Substitutions in a nanobody directed at a Bacteroides bL12 domain protein

The target is a large ribosomal subunit protein bL12 C-terminal domain-containing protein from Bacteroides, possibly represented here by a single domain.

Target sequence: MFSSCSNEENVIDSDENSVEFIDQSKQFDNEDRSTYNIILVGLQNPDYKTRVMLEIKKLFMYDLKTAKYLVEQAPSFLGKTTTEASSWYVSRLVDAGAKVRLE

Starting nanobody, numbered sequentially like the target: QVQLVESGGGLVQPGGRLRLSCAASGFTDDDYLIQWYRQSPGTERELVAAIMIEDGRTDYGDSVKGRFTISRDNAKTTVYLEMNSLKPEDTATYYCSADYDDNDYWGRGTQVTVSS

The predicted pose of the binder on its target:
Amino acid sequence: MFSSCSNEENVIDSDENSVEFIDQSKQFDNEDRSTYNIILVGLQNPDYKTRVMLEIKKLFMYDLKTAKYLVEQAPSFLGKTTTEASSWYVSRLVDAGAKVRLE
Amino acid sequence: QVQLVESGGGLVQPGGRLRLSCAASGFTDDDYLIQWYRQSPGTERELVAAIMIEDGRTDYGDSVKGRFTISRDNAKTTVYLEMNSLKPEDTATYYCSADYDDNDYWGRGTQVTVSS
């Protein structure tokens, strides 16, 4: 039966260097399907630093110094998202040139 | 106290080139971002190019990548936008902008018109 599990992933893969997925299905799930932490793992290429910083600033409403710090200190916590919104955030970050992980 | 003054706009034929300048002053360190935005009537402003002044790393809008180059001259505090292979759709007012110390600063803009 199931179902203790679950949760599908919301992997978005626009190219190689794709998103890591972490399966939490064996834990006791309440009705809180609700959030993932978005972790910046790094950059797909060093040349994407500025684009990724600008996308982080836009998506999470950070100032420039914070976005720069988060990129330079990767792996770093960017923010939380709902399960429903997670594929959108991941898609935007990967398209900008980030490597990300949901936890 | 931050001031941004654009220059170098004008009329050019398709396939032509222009160089825009942004004279940037009033900053007390190099920890800021200079951006070029453009806007044509009836549209939203569009990011064209960006440069982090401290390390020189850049980003470009997809519609201009490969045709435009942003650069800086640290000795003169000037940021340039070299625009090559210009197309009619590049016609817009081009604005220099700075992101510094949690504030956005804007120049008054310079007009670029690409027309035969």

All structures and effects described here are computed by a structure prediction model, and real binding may differ.

1. The first variant combines D55Y and D59G in CDR2. In the parent sequence, Asp55 forms a salt bridge with target Lys49, while Asp59 lies against target Thr50 and Arg51 and pairs with the arginine's charge. If both substitutions are applied, binding is predicted to go down. The model cannot place the variant reliably. Losing two acidic partners of basic target residues is a likely cause, although their contributions cannot be separated.

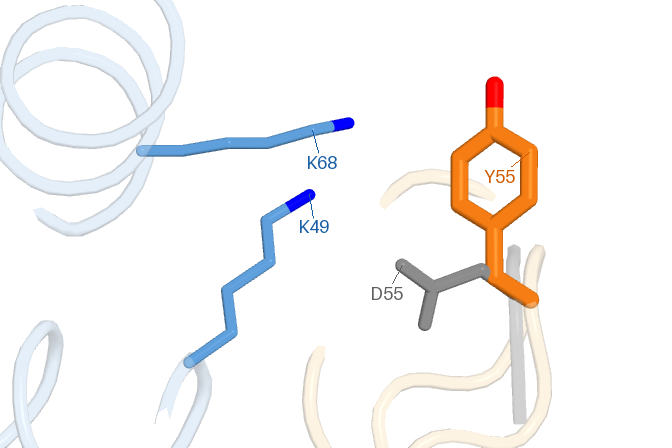
D55Y laid onto the parent's pose near target Lys49 and Lys68, with the old side chain in gray, the new one in orange and target residues in blue. Here and below, any dashes link polar atoms that lie close in one sampled model; the text follows the consensus of the predictions, so the two can differ.

2. M52P and D59W are also in CDR2. Met52 makes nonpolar contact with target Met53 and Leu64, and Asp59 supplies the salt bridge to target Arg51. The double change is expected to hurt binding severely, and no dependable pose emerges. Proline may distort the backbone while shrinking a hydrophobic contact, and tryptophan replaces a charge pair with a bulky ring. Either could account for the result.

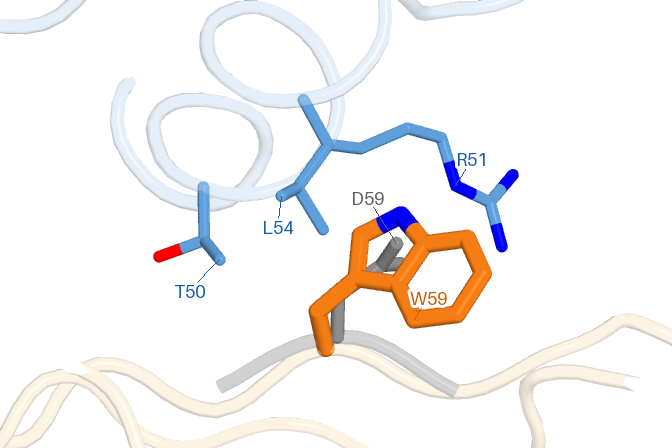
D59W laid onto the parent's pose, with target Thr50, Arg51 and Leu54.

3. T58Y alters a CDR2 threonine that only grazes target Asp47 and Thr50. Per the model, binding moves sharply downward relative to the parent sequence. The variant's position on the target is uncertain, and the slight original contacts do not explain so large a loss. Tyrosine may disturb the neighboring binder residues 57 and 59, which engage the target directly.

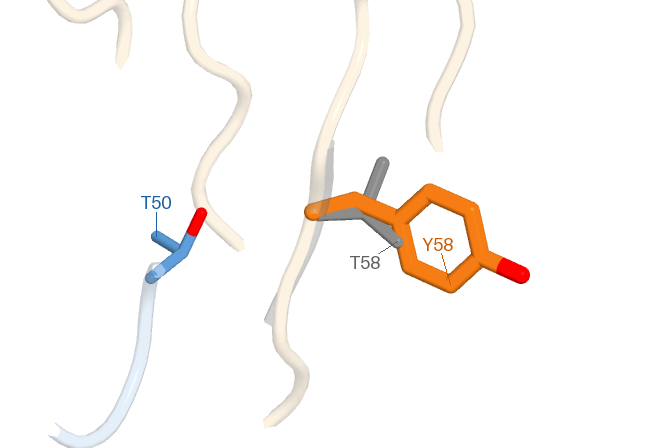
T58Y laid onto the parent's pose beside target Thr50.

4. R57S shortens a CDR2 side chain. Binder Arg57 hydrogen bonds to the backbone of target Pro46 and, through its own backbone, to target Thr50. It also rests against target Lys49, bringing two positive charges together. The predicted effect on affinity is beneficial. Ser57 keeps the backbone bond and adds a second hydrogen bond to Thr50. Relief of repulsion from Lys49 probably outweighs the lost bond to Pro46. This variant becomes the parent sequence.

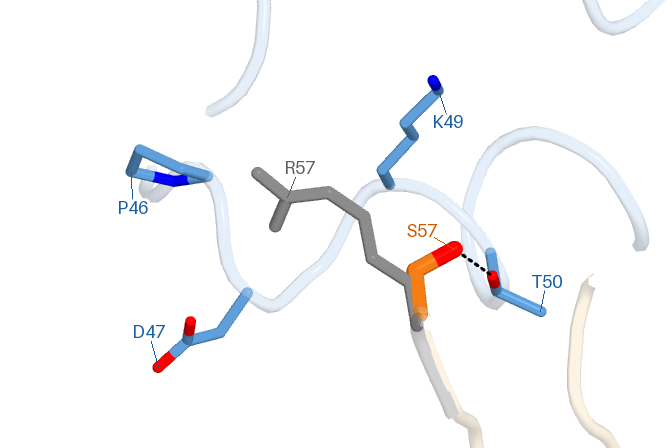
R57S with target Pro46, Asp47, Lys49 and Thr50.

5. D99P falls in CDR3, where Asp99 forms a salt bridge with target Lys57 and touches target Leu64. With this substitution, modelled binding drops steeply. No well-defined complex is obtained. Proline cannot pair with the lysine, and its constrained backbone may also reshape the base of the loop.

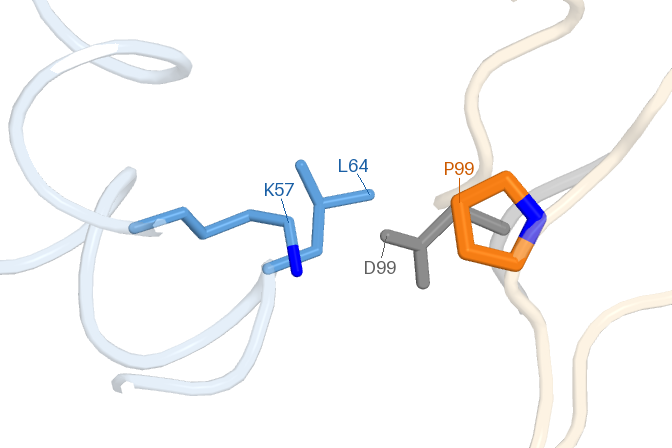
D99P laid onto the parent's pose, with target Lys57 and Leu64.

6. D99S and D102S replace two CDR3 aspartates. Asp99 contacts target Lys57 and Leu64, whereas Asp102 sits against the similarly charged target Asp63. The change is predicted to hurt binding greatly. Ser99 touches only target Leu54, and Ser102 has no stable contact. Binder Leu33 gains contact with Leu54, but binder Ser57 loses both hydrogen bonds to target Thr50. One reading is that serine at 99 gives up the salt bridge with too little in return, although neither substitution is tested alone.

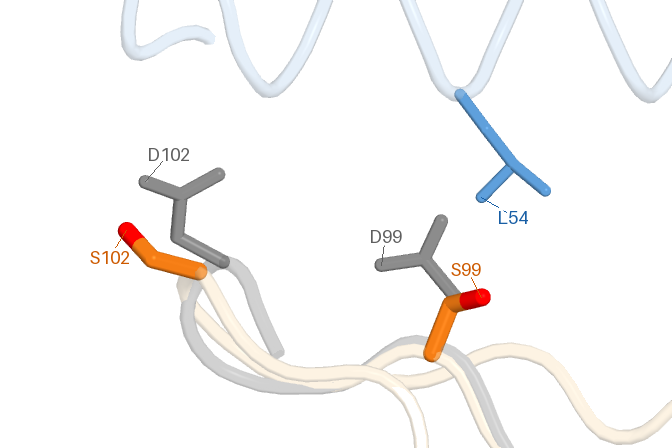
D99S and D102S near target Leu54, with the parent laid onto the variant's pose.

7. M52F and S57L both enlarge CDR2 side chains. Met52 lies against target Met53 and Leu64, and Ser57 makes two hydrogen bonds to target Thr50. Computed binding falls far below that of the parent sequence, and the pose is unreliable. The phenyl ring may fit poorly, or leucine may be unsuited to the polar surroundings of Thr50 and Lys49. This variant does not distinguish the two possibilities.

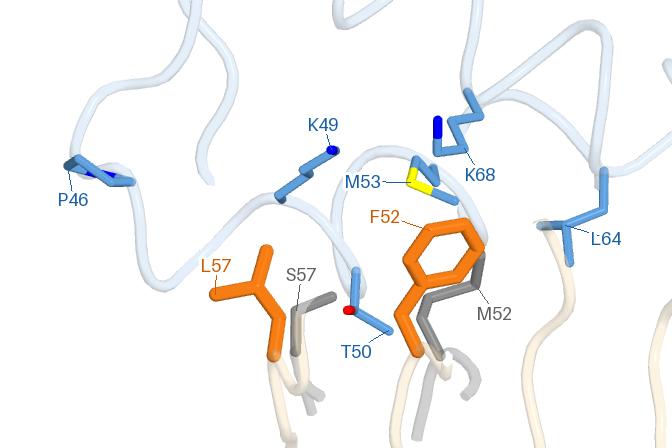
M52F and S57L among target Pro46, Lys49, Thr50, Met53, Leu64 and Lys68.

8. M52F is next applied alone, replacing the methionine that touches target Met53 and Leu64. The expected effect on affinity is strongly detrimental. Phe52 contacts target Leu64 and Lys68 but no longer Met53, and binder Ser57 loses one hydrogen bond to target Thr50. A rigid aromatic ring appears to fit this site less well than a flexible aliphatic chain. M52F could therefore explain the loss in variant 7 without any contribution from S57L.

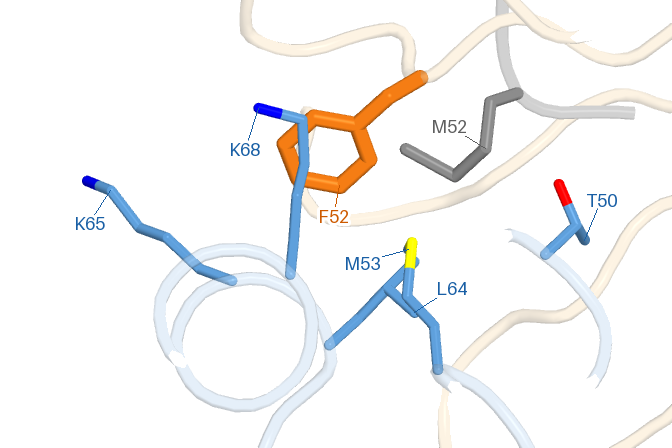
M52F with target Thr50, Met53, Leu64, Lys65 and Lys68.

9. M52L puts a branched aliphatic side chain at the same position, in place of the methionine next to target Met53 and Leu64. If it is applied, binding is predicted to go up. Leu52 retains Met53 and reaches target Lys68 instead of Leu64. Binder Ser57 loses the same hydrogen bond as in variant 8, so that bond is unlikely to decide either result. Leucine probably suits the site because it is compact and preserves the hydrophobic contact with Met53. M52L joins R57S in the parent sequence.

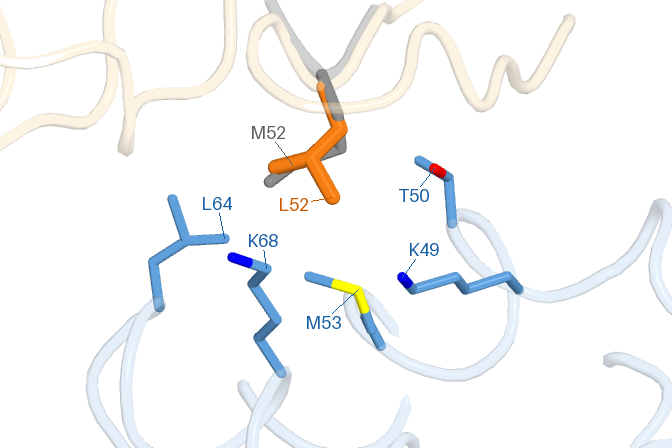
M52L with target Lys49, Thr50, Met53, Leu64 and Lys68.

10. D99W and D102G are introduced together in CDR3. Asp99 pairs with target Lys57 and touches Leu64, and Asp102 lies against target Asp63. In the model, this change helps binding. Trp99 spreads across target Met53, Leu54, Lys57, Asp63, Leu64 and Ala67, while Gly102 only brushes Asp63. Elsewhere in the binder, Asp29 gains a salt bridge with target Lys65, Leu52 gains the Leu64 contact as Leu33 loses it, and Asp101 comes close to the negative charge of Asp63. Broad packing by the indole ring plausibly compensates for the lost salt bridge, and glycine may ease repulsion, but the gain belongs to the pair. Both substitutions are carried forward.

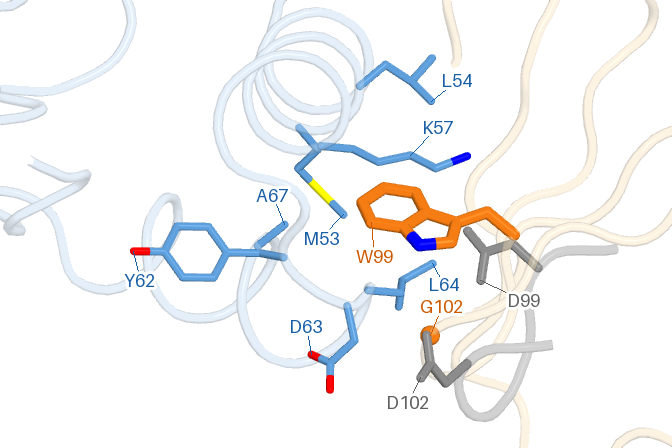
D99W and D102G with target Met53, Leu54, Lys57, Tyr62, Asp63, Leu64 and Ala67.

11. A50L and L52G redistribute bulk within CDR2. Binder Ala50 makes only marginal contact with target Thr50 and Leu54, and Leu52 rests on target Met53 and Leu64. Per the model, binding moves far downward from the parent sequence. The variant has no trustworthy placement. Glycine removes a hydrophobic side chain at a sensitive position, and leucine at 50 may add crowding rather than replace that contact.

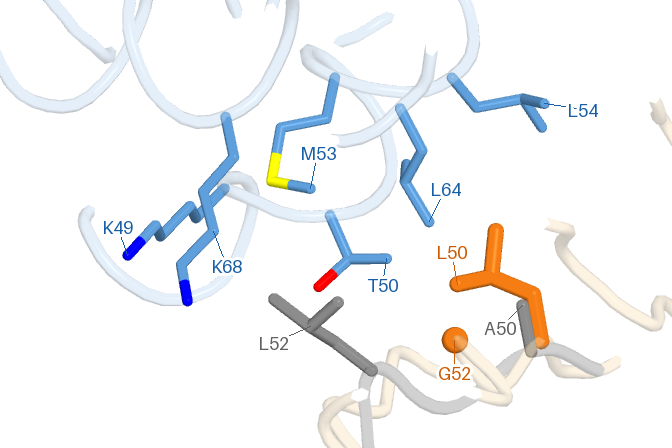
L52G and A50L among target Lys49, Thr50, Met53, Leu54, Leu64 and Lys68.

12. W99E exchanges the CDR3 tryptophan, which covers the target patch formed by Met53, Leu54, Lys57, Asp63, Leu64 and Ala67, for an acidic residue. The predicted effect on affinity is detrimental. Glu99 forms a salt bridge with Lys57, touches Leu64 and hydrogen bonds to its backbone. Binder Leu33 moves from target Leu54 to Leu64, and binder Asp29 and Asp31 lose their contacts with target Lys65. Small gains at binder Leu52 and Ser57 do not make up the difference. Because Gly102 is unchanged, the comparison supports a role for tryptophan itself, whose broad packing seems worth more here than a charge pair.

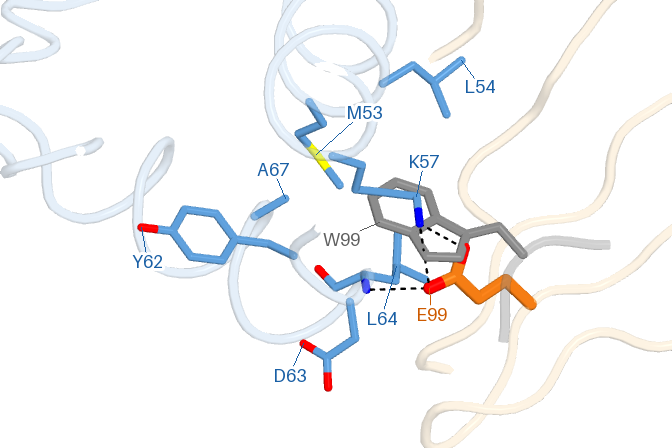
W99E with target Met53, Leu54, Lys57, Tyr62, Asp63, Leu64 and Ala67.

13. D101S replaces a CDR3 aspartate that lies near the negative charge of target Asp63 and shares a backbone-to-backbone hydrogen bond with target Leu64. With this substitution, binding is expected to go down markedly. Ser101 makes no lasting contact with the target, and binder Leu33 picks up target Thr50. Serine could in principle make the same backbone bond, so its loss suggests that the aspartate helps position the loop. Removing an apparent charge repulsion is evidently not enough.

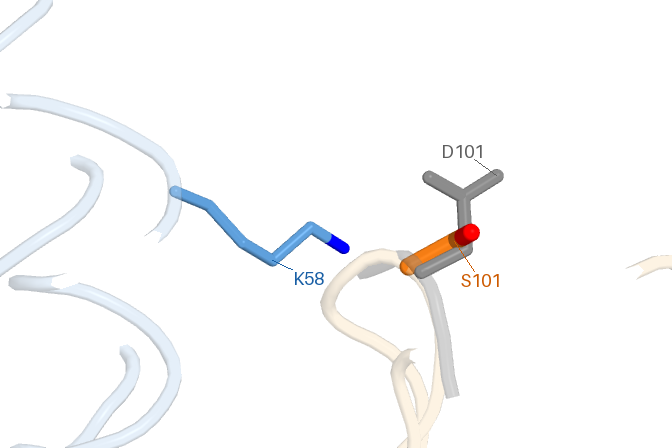
D101S near target Lys58, with the parent laid onto the variant's pose.

14. D104K reverses the charge of a CDR3 residue that forms a salt bridge with target Lys57 in the current parent sequence. The change hurts predicted binding badly, and the model finds no convincing pose. The likely reason is that an attraction to Lys57 becomes a repulsion. The pairing may matter all the more now that position 99 is no longer acidic.

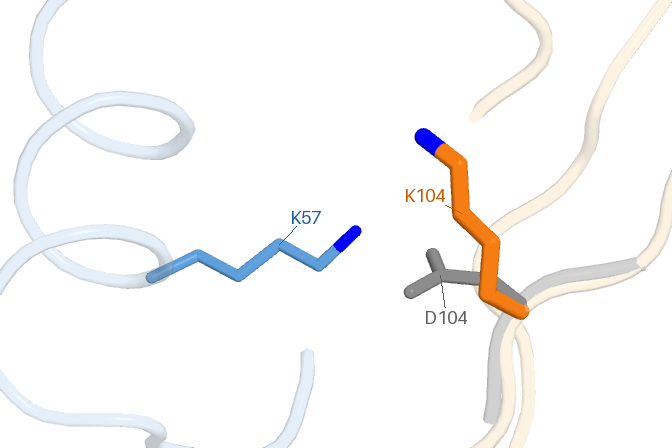
D104K laid onto the parent's pose beside target Lys57.

15. D31N and L33Y are both in CDR1. Asp31 touches target Lys65 and forms a salt bridge with target Lys68, while Leu33 contacts target Leu54. Relative to the parent sequence, modelled binding moves steeply downward, and the arrangement of the complex is uncertain. Asparagine removes a negative charge beside two lysines, and tyrosine may be too large for the leucine's site. Their separate effects are unknown.

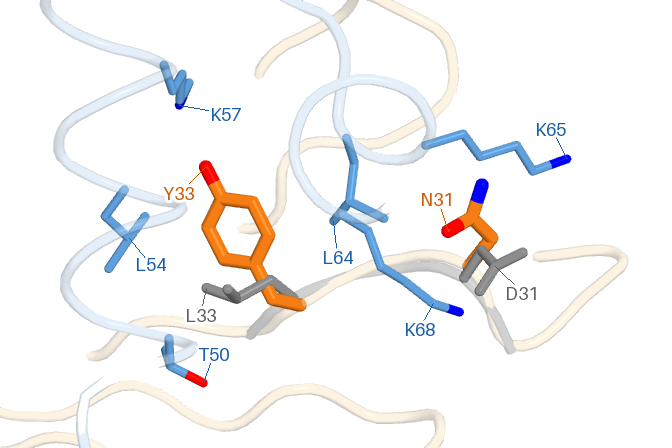
L33Y and D31N laid onto the parent's pose, with target Thr50, Leu54, Lys57, Leu64, Lys65 and Lys68.

16. L33F in CDR1 is combined with A50L in CDR2. Leu33 lies against target Leu54, and Ala50 only skims target Thr50 and Leu54. The expected effect on affinity is highly detrimental. Both new side chains contact Leu54, Phe33 also reaches target Lys58, and the binder shifts on the target. Binder Asp29 and Asp31 lose their contacts with target Lys65 and Lys68, with Asp31 moving to target Lys57, Asp63 and Leu64. Added bulk around Leu54 probably displaces the binder, though neither substitution can be held solely responsible.

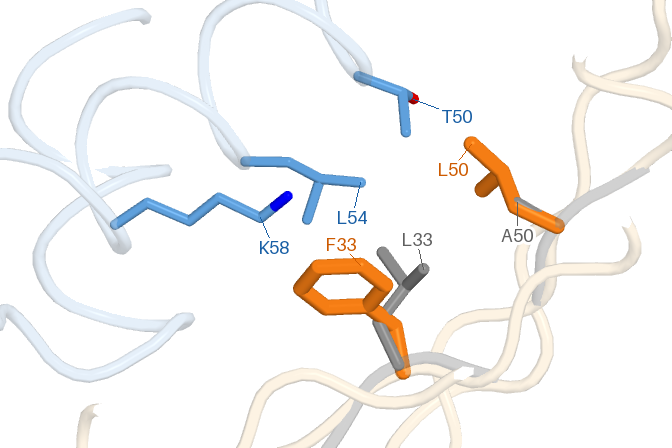
L33F and A50L with target Thr50, Leu54 and Lys58, the parent being laid onto the variant's pose.

The best design overall is variant 10, which carries M52L, R57S, D99W and D102G. It is predicted to bind far better than the starting nanobody, and its interface is modelled with confidence.

Final sequence: QVQLVESGGGLVQPGGRLRLSCAASGFTDDDYLIQWYRQSPGTERELVAAILIEDGSTDYGDSVKGRFTISRDNAKTTVYLEMNSLKPEDTATYYCSAWYDGNDYWGRGTQVTVSS

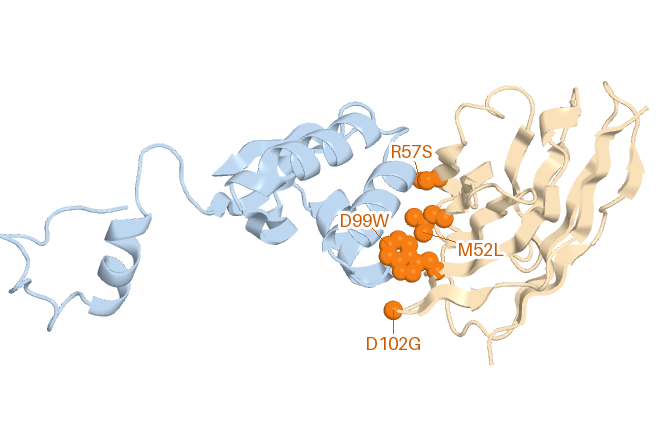
The final complex, with the target in pale blue, the binder in pale orange and the side chains that differ from the start as orange spheres.

For this largely helical site, the predictions favor a hydrophobic center surrounded by acidic binder residues. The center is the target's Met53, Leu54, Leu64 and Ala67. Among the residues tried, it is best served by tryptophan at binder position 99 and leucine at 52, with Leu33 retained against Leu54. Around it, binder Asp29 pairs with target Lys65, Asp31 and Glu54 with Lys68, Asp55 with Lys49, Asp59 with Arg51, and Asp104 with Lys57. Asp29 and Glu54 are supported only by their modelled contacts.

The predictions also favor a small polar residue at binder position 57, which joins framework Tyr60 in making backbone hydrogen bonds to target Thr50 and Arg51. Asp101 is best kept despite its proximity to target Asp63, and glycine at 102 accompanies Trp99 in the best design. The changes to avoid are positive charge at binder positions 57 and 104, an aromatic ring at 52, tyrosine at 58 and proline at 99. Extra bulk at 33 or 50 and removal of the acids at 31, 55 or 59 also look unfavorable, although that evidence comes only from double substitutions.